A tryptophan on a β-strand is the most distinctive residue of this site, on a DUF2199 domain-containing protein from Labilithrix. The sequence used may be one domain of that protein, and the binder is a nanobody of 123 residues.

Target: MAFRCTACDADHEALPDLGMRAPDPYLAVPEDERAARTTFSEDRCTVEDDDGVHYFVRGVLYIPIHGQDEPFGLGVWVSQSRTNYERYERNEDMEPTFGWLVNRIGHYAEDTLLLKTRVHFHGGTSRPTFELEPTAHPLALDQRCGISLARAWEIVHRYLPN

Starting nanobody: QVQLVESGGGLAKPGGSLRLSCVATGTDGRIVRAGWYRQAPGKDRELVAEINIFRLTLYADSVKGRFTISRDDAKNAVYLQMSDLKSEDTAVYYCNIGMPEDEDEFVPQSSYWGQGTRVTVSS

Predicted structure:
């Protein structure tokens, strides 16, 4: 194995650095409409459509790796109610909330959009973490059961050319 | 109780168009996910198109570029615009709608099926 899982606390270079750039609803807005219809930052996003405003937060979906202390981390986006989004924005203490996964994750054959998550907030500058509802969906199974290190690198190589 | 009213099916010629409608009544709930499925004689039911609360869509490869799914939340309605119809599009089309039982709760969505509307494409 050419790659080491050397996840460290200071780790933009660590194995779990793989993530979705933005929520799929944001990416679906034509680029020339984004300034009028969206707000977007590293960890929060809003999208306006004819039905109103939708709210999204970025966090990490951790998947255990067999035989490793450090999990595989996948940066993804989930929905939040307006109330919970605003509480997060104000850095309030929060009990876990509900959110729908809003990324179509291409290395899963079954569609990942609208998988249900429990959203855990950790305060400060820590990103939320996501716990998938324990269904038979392959992503939910991977989170519950873990994946091999070889599988984790296979996923990373899909998104990183080298 | 929730009832789905499907309409817009019928007979079309190849190259023609039809617009299917599915209206949910008996609820104040919001459509979280909706789709059109079809079943041709002797075949399994297959997904045709799906749309969710964020207006993200998914289409079967066989209909991409020809069919468009859309929604009108004021009417609790879901539409399938079918264009450039082909004989292989002949099937019974079923609407499927998911609605949440409670806002922001970790509860199952209720799922509802229409009775089906027949689409026949023939010369």
């Amino acid at each position: 194995m050419a790659f080491r899982c050397t996840a460290c606390d200071a780790d933009h270079e660590a194995l779990p650095d793989l993530g979705m750039r933005a929520p799929d609803p944001y990416l679906a807005v034509p680029e020339d409409e984004r300034a009028a219809r969206t707000t977007f930052s590293e960890d929060r996003c809003t999208v306006e459509d004819d039905d109103g405003v939708h709210y999204f937060v970025r966090g990490v979906l951790y998947i255990p790796i067999h035989g490793q202390d450090e999990p595989f981390g996948l940066g993804v986006w989930v929905s939040q109610s307006r109330t919970n989004y605003e509480r997060y924005e104000r850095n309030e203490d929060m009990e876990p909330t509900f959110g729908w996964l809003v990324n179509r994750i291409g290395h899963y054959a079954e569609d990942t959009l609208l998988l249900k998550t429990r959203v855990h907030f950790h305060g400060g500058t820590s990103r939320p973490t996501f716990e998938l509802e324990p269904t038979a969906h392959p992503l939910a199974l991977d989170q519950r059961c873990g994946i091999s290190l070889a599988r984790a690198w296979e996923i990373v190589h899909r998104y990183l050319p080298n | 109780q929730v009832q789905l009213v499907e309409s817009g099916g019928g007979l079309a010629k190849p190259g023609g168009s039809l617009r299917l409608s599915c209206v949910a009544t008996g609820t104040d709930g919001r459509i979280v996910r909706a789709g059109w499925y079809r079943q041709a004689p002797g075949k399994d039911r297959e997904l045709v198109a799906e749309i969710n609360i964020f207006r993200l869509t998914l289409y079967a490869d066989s209909v991409k570029g020809r069919f468009t799914i859309s929604r009108d939340d004021a009417k609790n309605a879901v539409y399938l615009q079918m264009s450039d119809l082909k004989s292989e599009d002949t099937a019974v089309y079923y609407c499927n709608i998911g609605m949440p039982e409670d806002e922001d709760e970790f509860v199952p969505q209720s799922s509802y099926w229409g009775q089906g509307t027949r689409v026949t494409v023939s010369s």

All structures and outcomes are computed, with each verdict resting on a predicted interface and none on an experiment. Numbering runs sequentially along each chain and follows no antibody scheme. Mutations are always in the binder, and the residues it touches are the target's. Each round is compared with the parent sequence, the best design up to that point.

Round 1 places leucine in place of Glu103 and glycine in place of Val107, both in CDR3. Glu103 has no stable contact, while Val107 forms a backbone hydrogen bond with target Lys116. The variant comes out ahead in the prediction and becomes the parent sequence. Neither new residue holds a contact, but binder Glu105 now packs against and hydrogen-bonds to target Trp100, and binder Arg55 packs against target Asp49. Glycine's flexibility may let the loop resettle, though the two mutations are not separated.

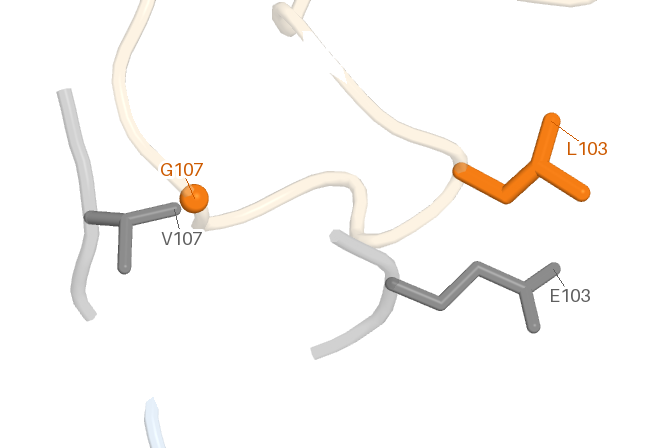
Gly107 and Leu103, with old side chains gray and new ones orange; target residues, blue in other close-ups, are too distant to be drawn. The close-ups each come from a single predicted structure, whose polar contacts are dashed; some don't hold up in repeat predictions, and the text doesn't count them.

Round 2 has histidine in place of Arg30, asparagine in place of Arg55, arginine in place of Glu105 and proline in place of Phe106. Arg30 grazes target His54, Arg55 forms salt bridges with Asp49 and Asp51, and Glu105 contacts Trp100. Phe106 lies on target Phe98, Gly99 and Trp100, with a backbone bond to Lys116. Predicted affinity is lower. Asn55 hydrogen-bonds to Asp49, but Arg105 and Pro106 reach only Phe98. Proline lacks both an aromatic ring and a backbone NH, which may contribute.

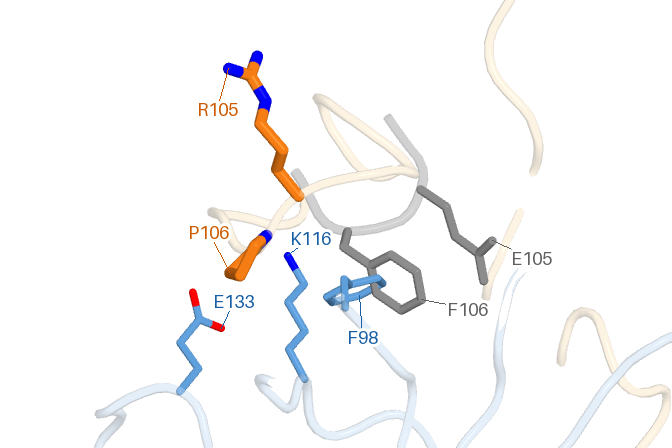
Pro106 and Arg105, superposed on the parent, with target Phe98, Lys116 and Glu133.

Round 3 introduces phenylalanine in place of Val32, threonine in place of Ile53, isoleucine in place of Leu58 and serine in place of Phe106. Val32 and Phe106 both rest on target Trp100, Ile53 skims His54, and Leu58 is free. The modelled interaction gets weaker. Thr53 gains a backbone bond to target His54 and Ile58 meets Asp111, but Ser106, Phe54 and Glu105 all lack contacts to Trp100 that the parent makes. Poorer coverage of that tryptophan is a plausible cause.

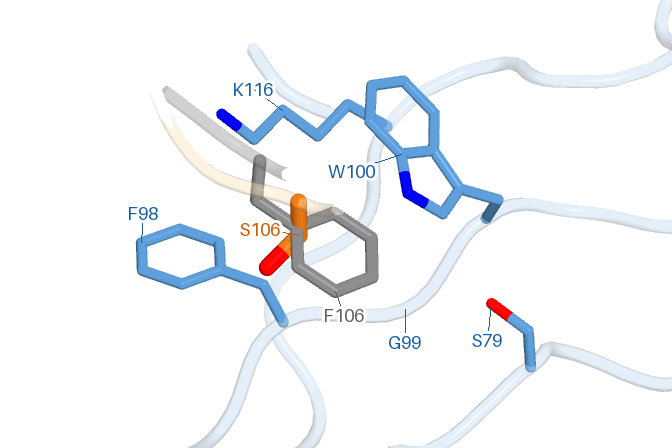
Ser106 with target Phe98, Gly99, Trp100 and Lys116.

Round 4 tests tyrosine in place of Arg30, isoleucine in place of Arg33, proline in place of Phe54 and serine in place of Leu56. Arg30 is marginal, Arg33 lies on target Leu114, and Leu56 covers Asp24, Pro25 and Leu113. Phe54, in CDR2, sits in a pocket of target Pro25, His54, Phe56, Ser79, Trp100, Val102 and Leu114. The variant is far inferior by the score, and the model cannot place it reliably. Stripping two hydrophobic side chains from CDR2 probably matters.

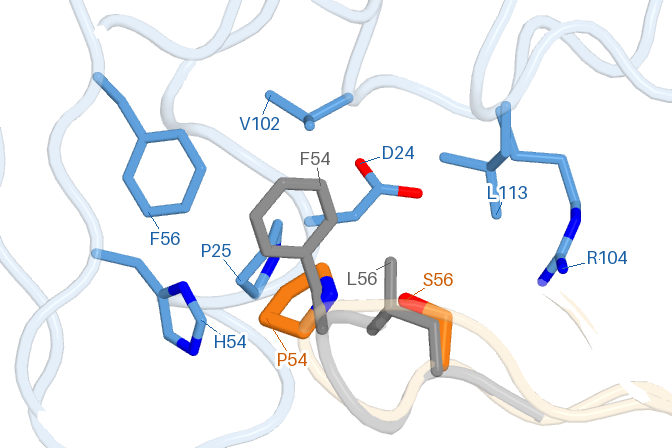
Pro54 and Ser56, overlaid on the parent's pose, with target Asp24, Pro25, His54, Phe56 and Leu113.

Round 5 combines leucine in place of Phe54, the pocket residue, with tyrosine in place of Phe106, which lies across target Phe98 to Trp100. Predicted affinity is much lower, and no dependable pose emerges. Leucine may underfill the pocket, or the added hydroxyl may fit poorly.

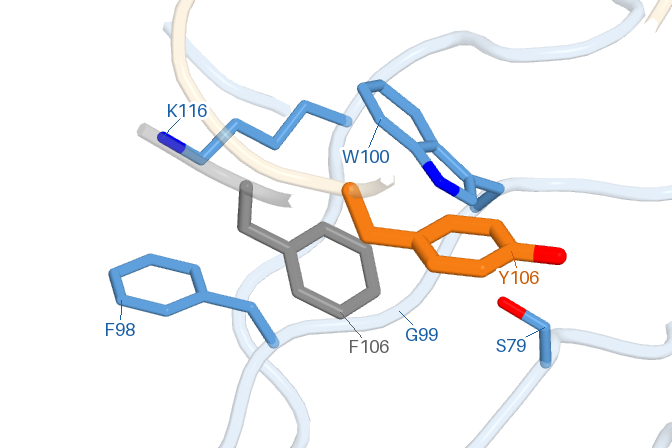
Tyr106, overlaid on the parent's pose, with target Phe98, Gly99, Trp100 and Lys116.

Round 6 brings lysine in place of Arg30, tyrosine in place of Asn52, arginine in place of Phe54 and aspartate in place of Glu105. The old residues respectively brush target His54, touch Leu114, fill the pocket and bond to Trp100. The design falls far behind in the prediction, with its placement uncertain. Burying a charge in a largely nonpolar pocket is a likely cost.

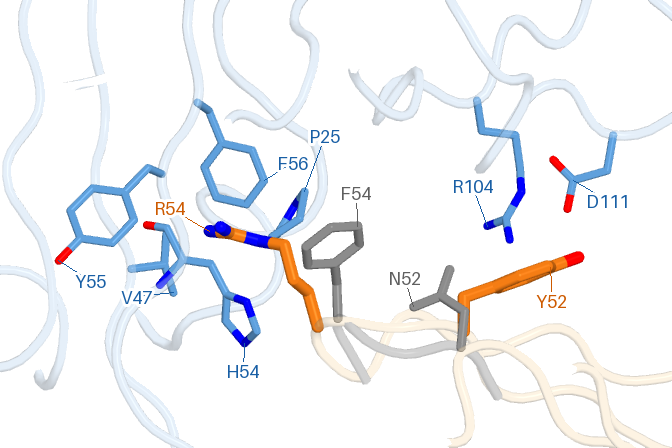
Arg54 and Tyr52, overlaid on the parent's pose, with target Pro25, His54, Phe56, Arg104 and Asp111.

Round 7 pairs proline in place of the pocket's Phe54 with glutamine in place of Glu105, a partner of target Trp100. The modelled interaction gets much weaker, and no trustworthy complex forms. Glutamine preserves glutamate's shape and can still hydrogen-bond, so suspicion falls mainly on losing the ring.

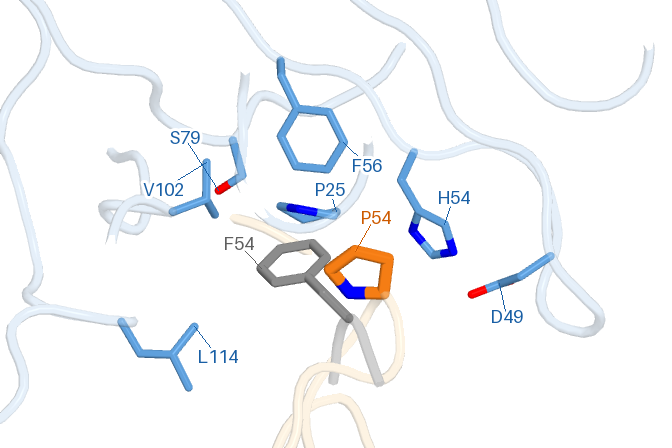
Pro54 with target Pro25, His54, Phe56, Val102 and Leu114.

Round 8 uses leucine in place of Ile53, asparagine in place of Arg55, isoleucine in place of Gly98 and serine in place of Glu105. Ile53 grazes target His54, Arg55 pairs with Asp49 and Asp51, Gly98 touches nothing consistently, and Glu105 contacts Trp100. This variant is superior by the score and is carried forward. The pose shifts: Leu53 packs against target Leu114, Asn55 hydrogen-bonds to Asp49, and Ser105 makes a backbone bond to Lys116. Binder Phe106 moves off target Trp100 toward Thr117, while binder Arg33 and Arg71 form salt bridges with target Asp111 and Asp51, respectively. The gain may reflect this overall reseating, and no single mutation can be credited.

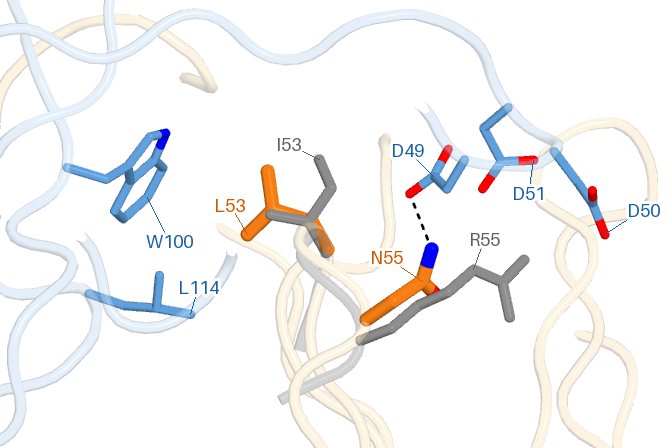
Asn55 and Leu53 with target Asp49, Asp51, Trp100 and Leu114.

Round 9 tries phenylalanine in place of Asn55, which bonds to target Asp49, and asparagine in place of Asp104, which just reaches Phe98. Predicted affinity is about the same, and the parent sequence stays. Phe55 lies against both Asp49 and Asp51, so packing may compensate for the hydrogen bond.

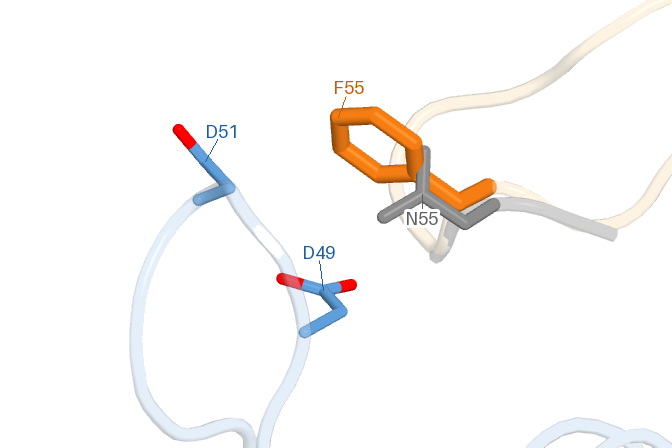
Phe55 with target Asp49 and Asp51.

Round 10 sets methionine in place of Arg33 and tyrosine in place of Leu103. Arg33 bridges to target Asp111 and bonds to the Leu113 backbone, while Leu103 skims Phe98 and Trp100. The variant comes out level and is not adopted. Met33 only brushes target Leu114, and Tyr103 remains peripheral, suggesting that the arginine's polar contacts add little.

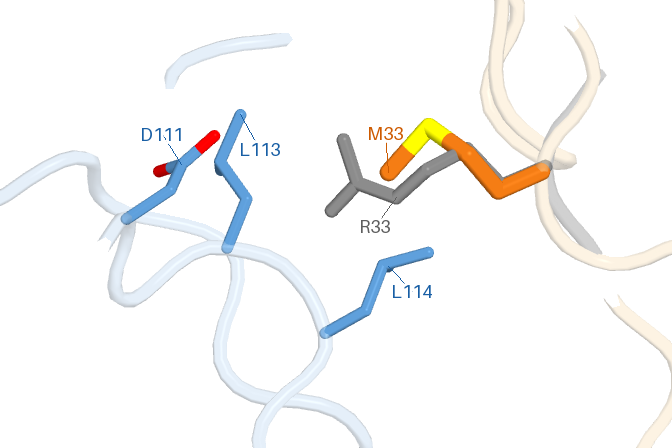
Met33 with target Asp111, Leu113 and Leu114.

Round 11 has arginine in place of Leu53, arginine in place of Asn55, tyrosine in place of Phe106 and valine in place of Gly107. Leu53 touches target Leu114, and Asn55 bonds to Asp49. Phe106 now spans target Phe98, Lys116, Thr117, Arg118, Glu133 and Pro134, and Gly107 makes backbone bonds to Lys116 and Glu133. Predicted affinity is far lower. Arg53 lies on target Trp100 and Arg55 regains its salt bridges, but Tyr106 loses Thr117, Arg118 and Pro134, and Val107 loses both bonds. CDR3 seems to sit less closely against the strand.

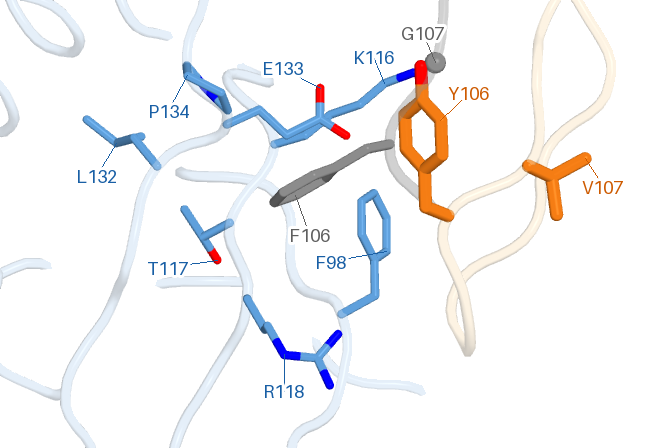
Tyr106 and Val107 with target Phe98, Lys116, Thr117, Arg118 and Glu133.

Round 12 puts lysine in place of Arg33, the partner of target Asp111, and phenylalanine in place of Leu56, which covers Asp24, Pro25 and Leu113. The design is greatly inferior by the score. Lys33 makes no lasting contact, while Phe56 keeps leucine's partners and adds target Ala28. The contacts do not explain so large a drop, although the tolerance of Met33 hints that the bulkier ring is responsible.

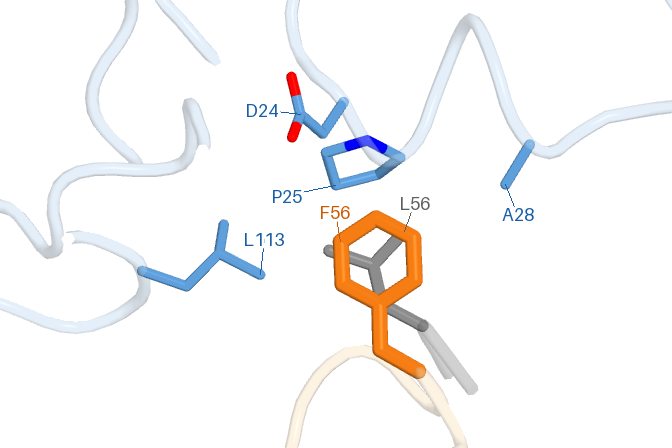
Binder Phe56 with target Asp24, Pro25, Ala28 and Leu113.

Round 13 tests methionine in place of Ser105, backbone-bonded to target Lys116, and isoleucine in place of Phe106, spread between Phe98 and Pro134. The modelled interaction gets weaker. Ile106 has only Phe98 and a backbone bond to Lys116, and binder Gly107 loses its bond to target Glu133. A branched side chain probably cannot cover the surface as a flat ring does.

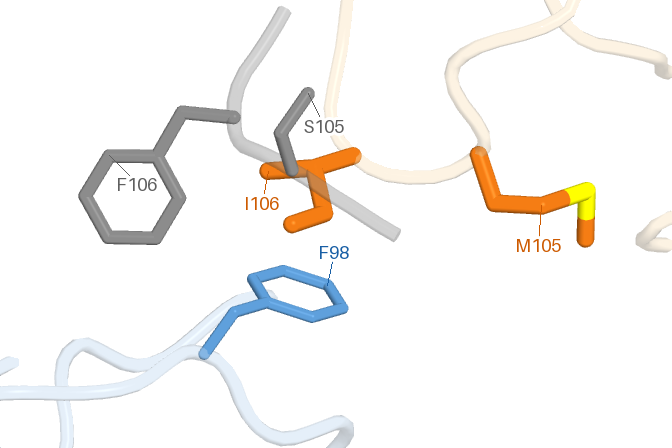
Ile106 and Met105, superposed on the parent, with target Phe98.

Round 14 introduces glycine in place of Asn55, bonded to target Asp49, and valine in place of Asp102, which grazes Lys116. Predicted affinity is essentially unchanged, so the parent sequence remains. Neither replacement holds a contact, implying that both side chains are dispensable.

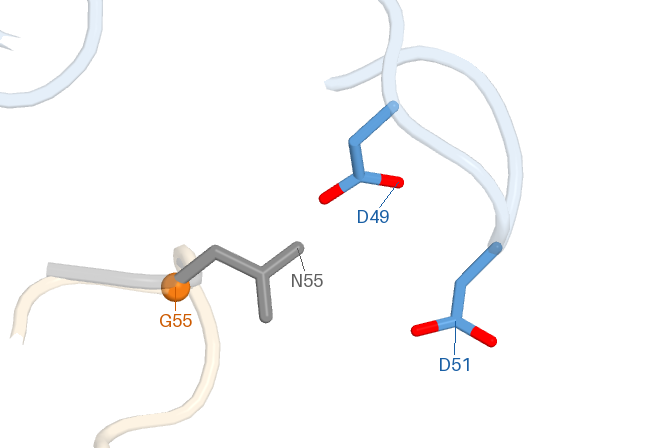
Gly55 with target Asp49 and Asp51.

Round 15 brings leucine in place of Asn52, which lies on target Leu114, and threonine in place of Pro100, which skims Lys116. The modelled interaction gets stronger, and this becomes the parent sequence. Leu52 packs against both target Leu113 and Leu114, and binder Leu53 adds Trp100, although the bonds from binder Arg33 to Leu113 and Arg71 to Asp51 disappear. Thr100 has no consistent contact. Matching a leucine to two target leucines is the likelier benefit, though an effect of Thr100 on loop shape is possible.

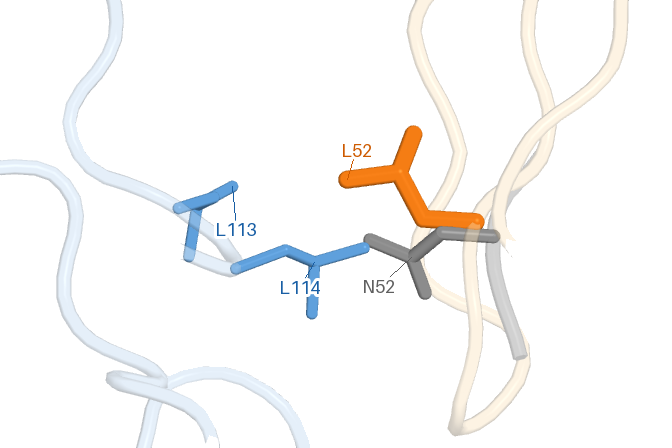
Leu52 with target Leu113 and Leu114.

Round 16 alters CDR1, with leucine in place of Val32, which rests on target Trp100, and tryptophan in place of Arg33, now only brushing Asp111 and Leu113. The variant comes out behind in the prediction. Leu32 still touches Trp100, and Trp33 finds no stable partner. The added bulk may be awkward, but the contacts show no clear cause.

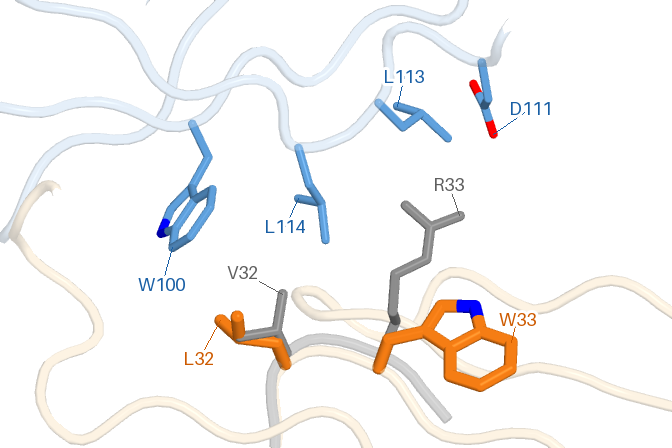
Leu32 and Trp33 with target Trp100, Asp111, Leu113 and Leu114.

Round 17 places alanine in place of Val32, on target Trp100, and alanine in place of Phe54, in the pocket. Predicted affinity is lower. A pose survives, but Ala32 hardly reaches the target, Ala54 has no regular contact, and binder Leu56 leaves target Leu113. The vacated pocket probably accounts for much of the loss.

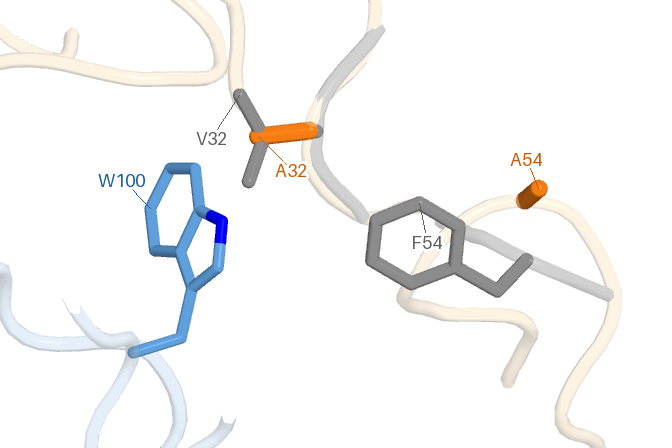
Ala54 and Ala32, superposed on the parent, with target Trp100.

Round 18 uses isoleucine in place of Leu103, now backbone-bonded to target Trp100, and asparagine in place of Ser105, which grazes Phe98 and Lys116. The two designs are comparable by the score, and the parent sequence stands. Ile103 keeps the bond, as expected of a main-chain interaction, and Asn105 stays peripheral.

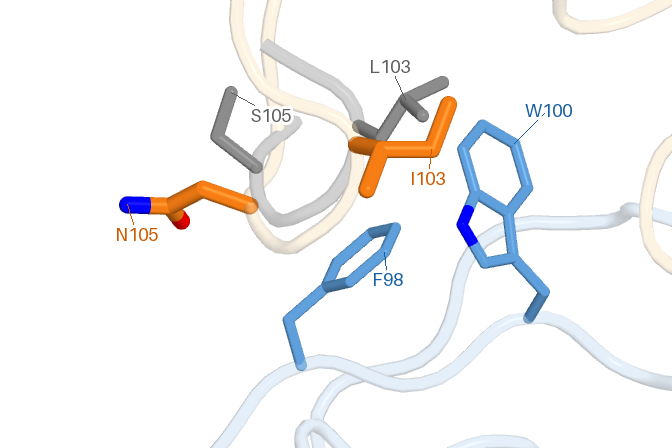
Ile103 and Asn105 with target Phe98 and Trp100.

The best design overall is that of round 15, which also carries the mutations of rounds 1 and 8. It comes out far ahead of the start in the prediction, with a confidently modelled interface.

Final nanobody: QVQLVESGGGLAKPGGSLRLSCVATGTDGRIVRAGWYRQAPGKDRELVAEILLFNLTLYADSVKGRFTISRDDAKNAVYLQMSDLKSEDTAVYYCNIIMTEDLDSFGPQSSYWGQGTRVTVSS

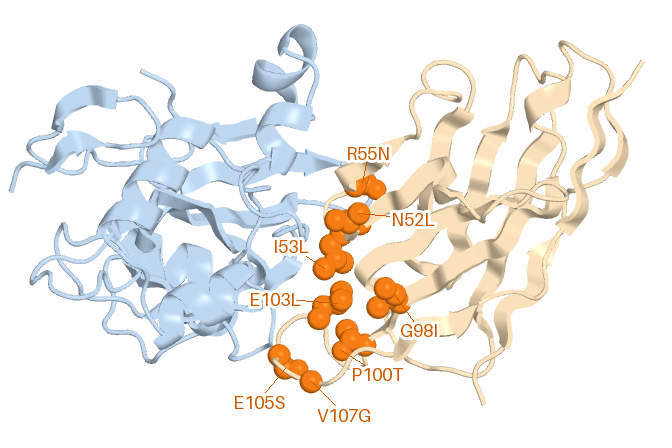
The final complex, with the target pale blue, the binder pale orange and side chains that differ from the start as orange spheres.

The predictions favor a hydrophobic CDR2 built around Phe54, which fills the pocket beside target Trp100. Leucines at binder positions 52, 53 and 56 extend that coverage over target Pro25, Leu113 and Leu114, and Val32 rests on the tryptophan. In CDR3, they favor phenylalanine at 106, against target Phe98 and the Lys116 to Arg118 strand, followed by a glycine whose backbone bonds to Lys116. Binder position 55 accepts varied side chains, 103 accepts several hydrophobic ones, and salt bridges at the rim appear optional. Every variant that replaces Phe54 or Phe106 falls behind, as do those with a larger residue at 32 or a ring at 56. These changes are best avoided, with the caution that each is tested only alongside other mutations.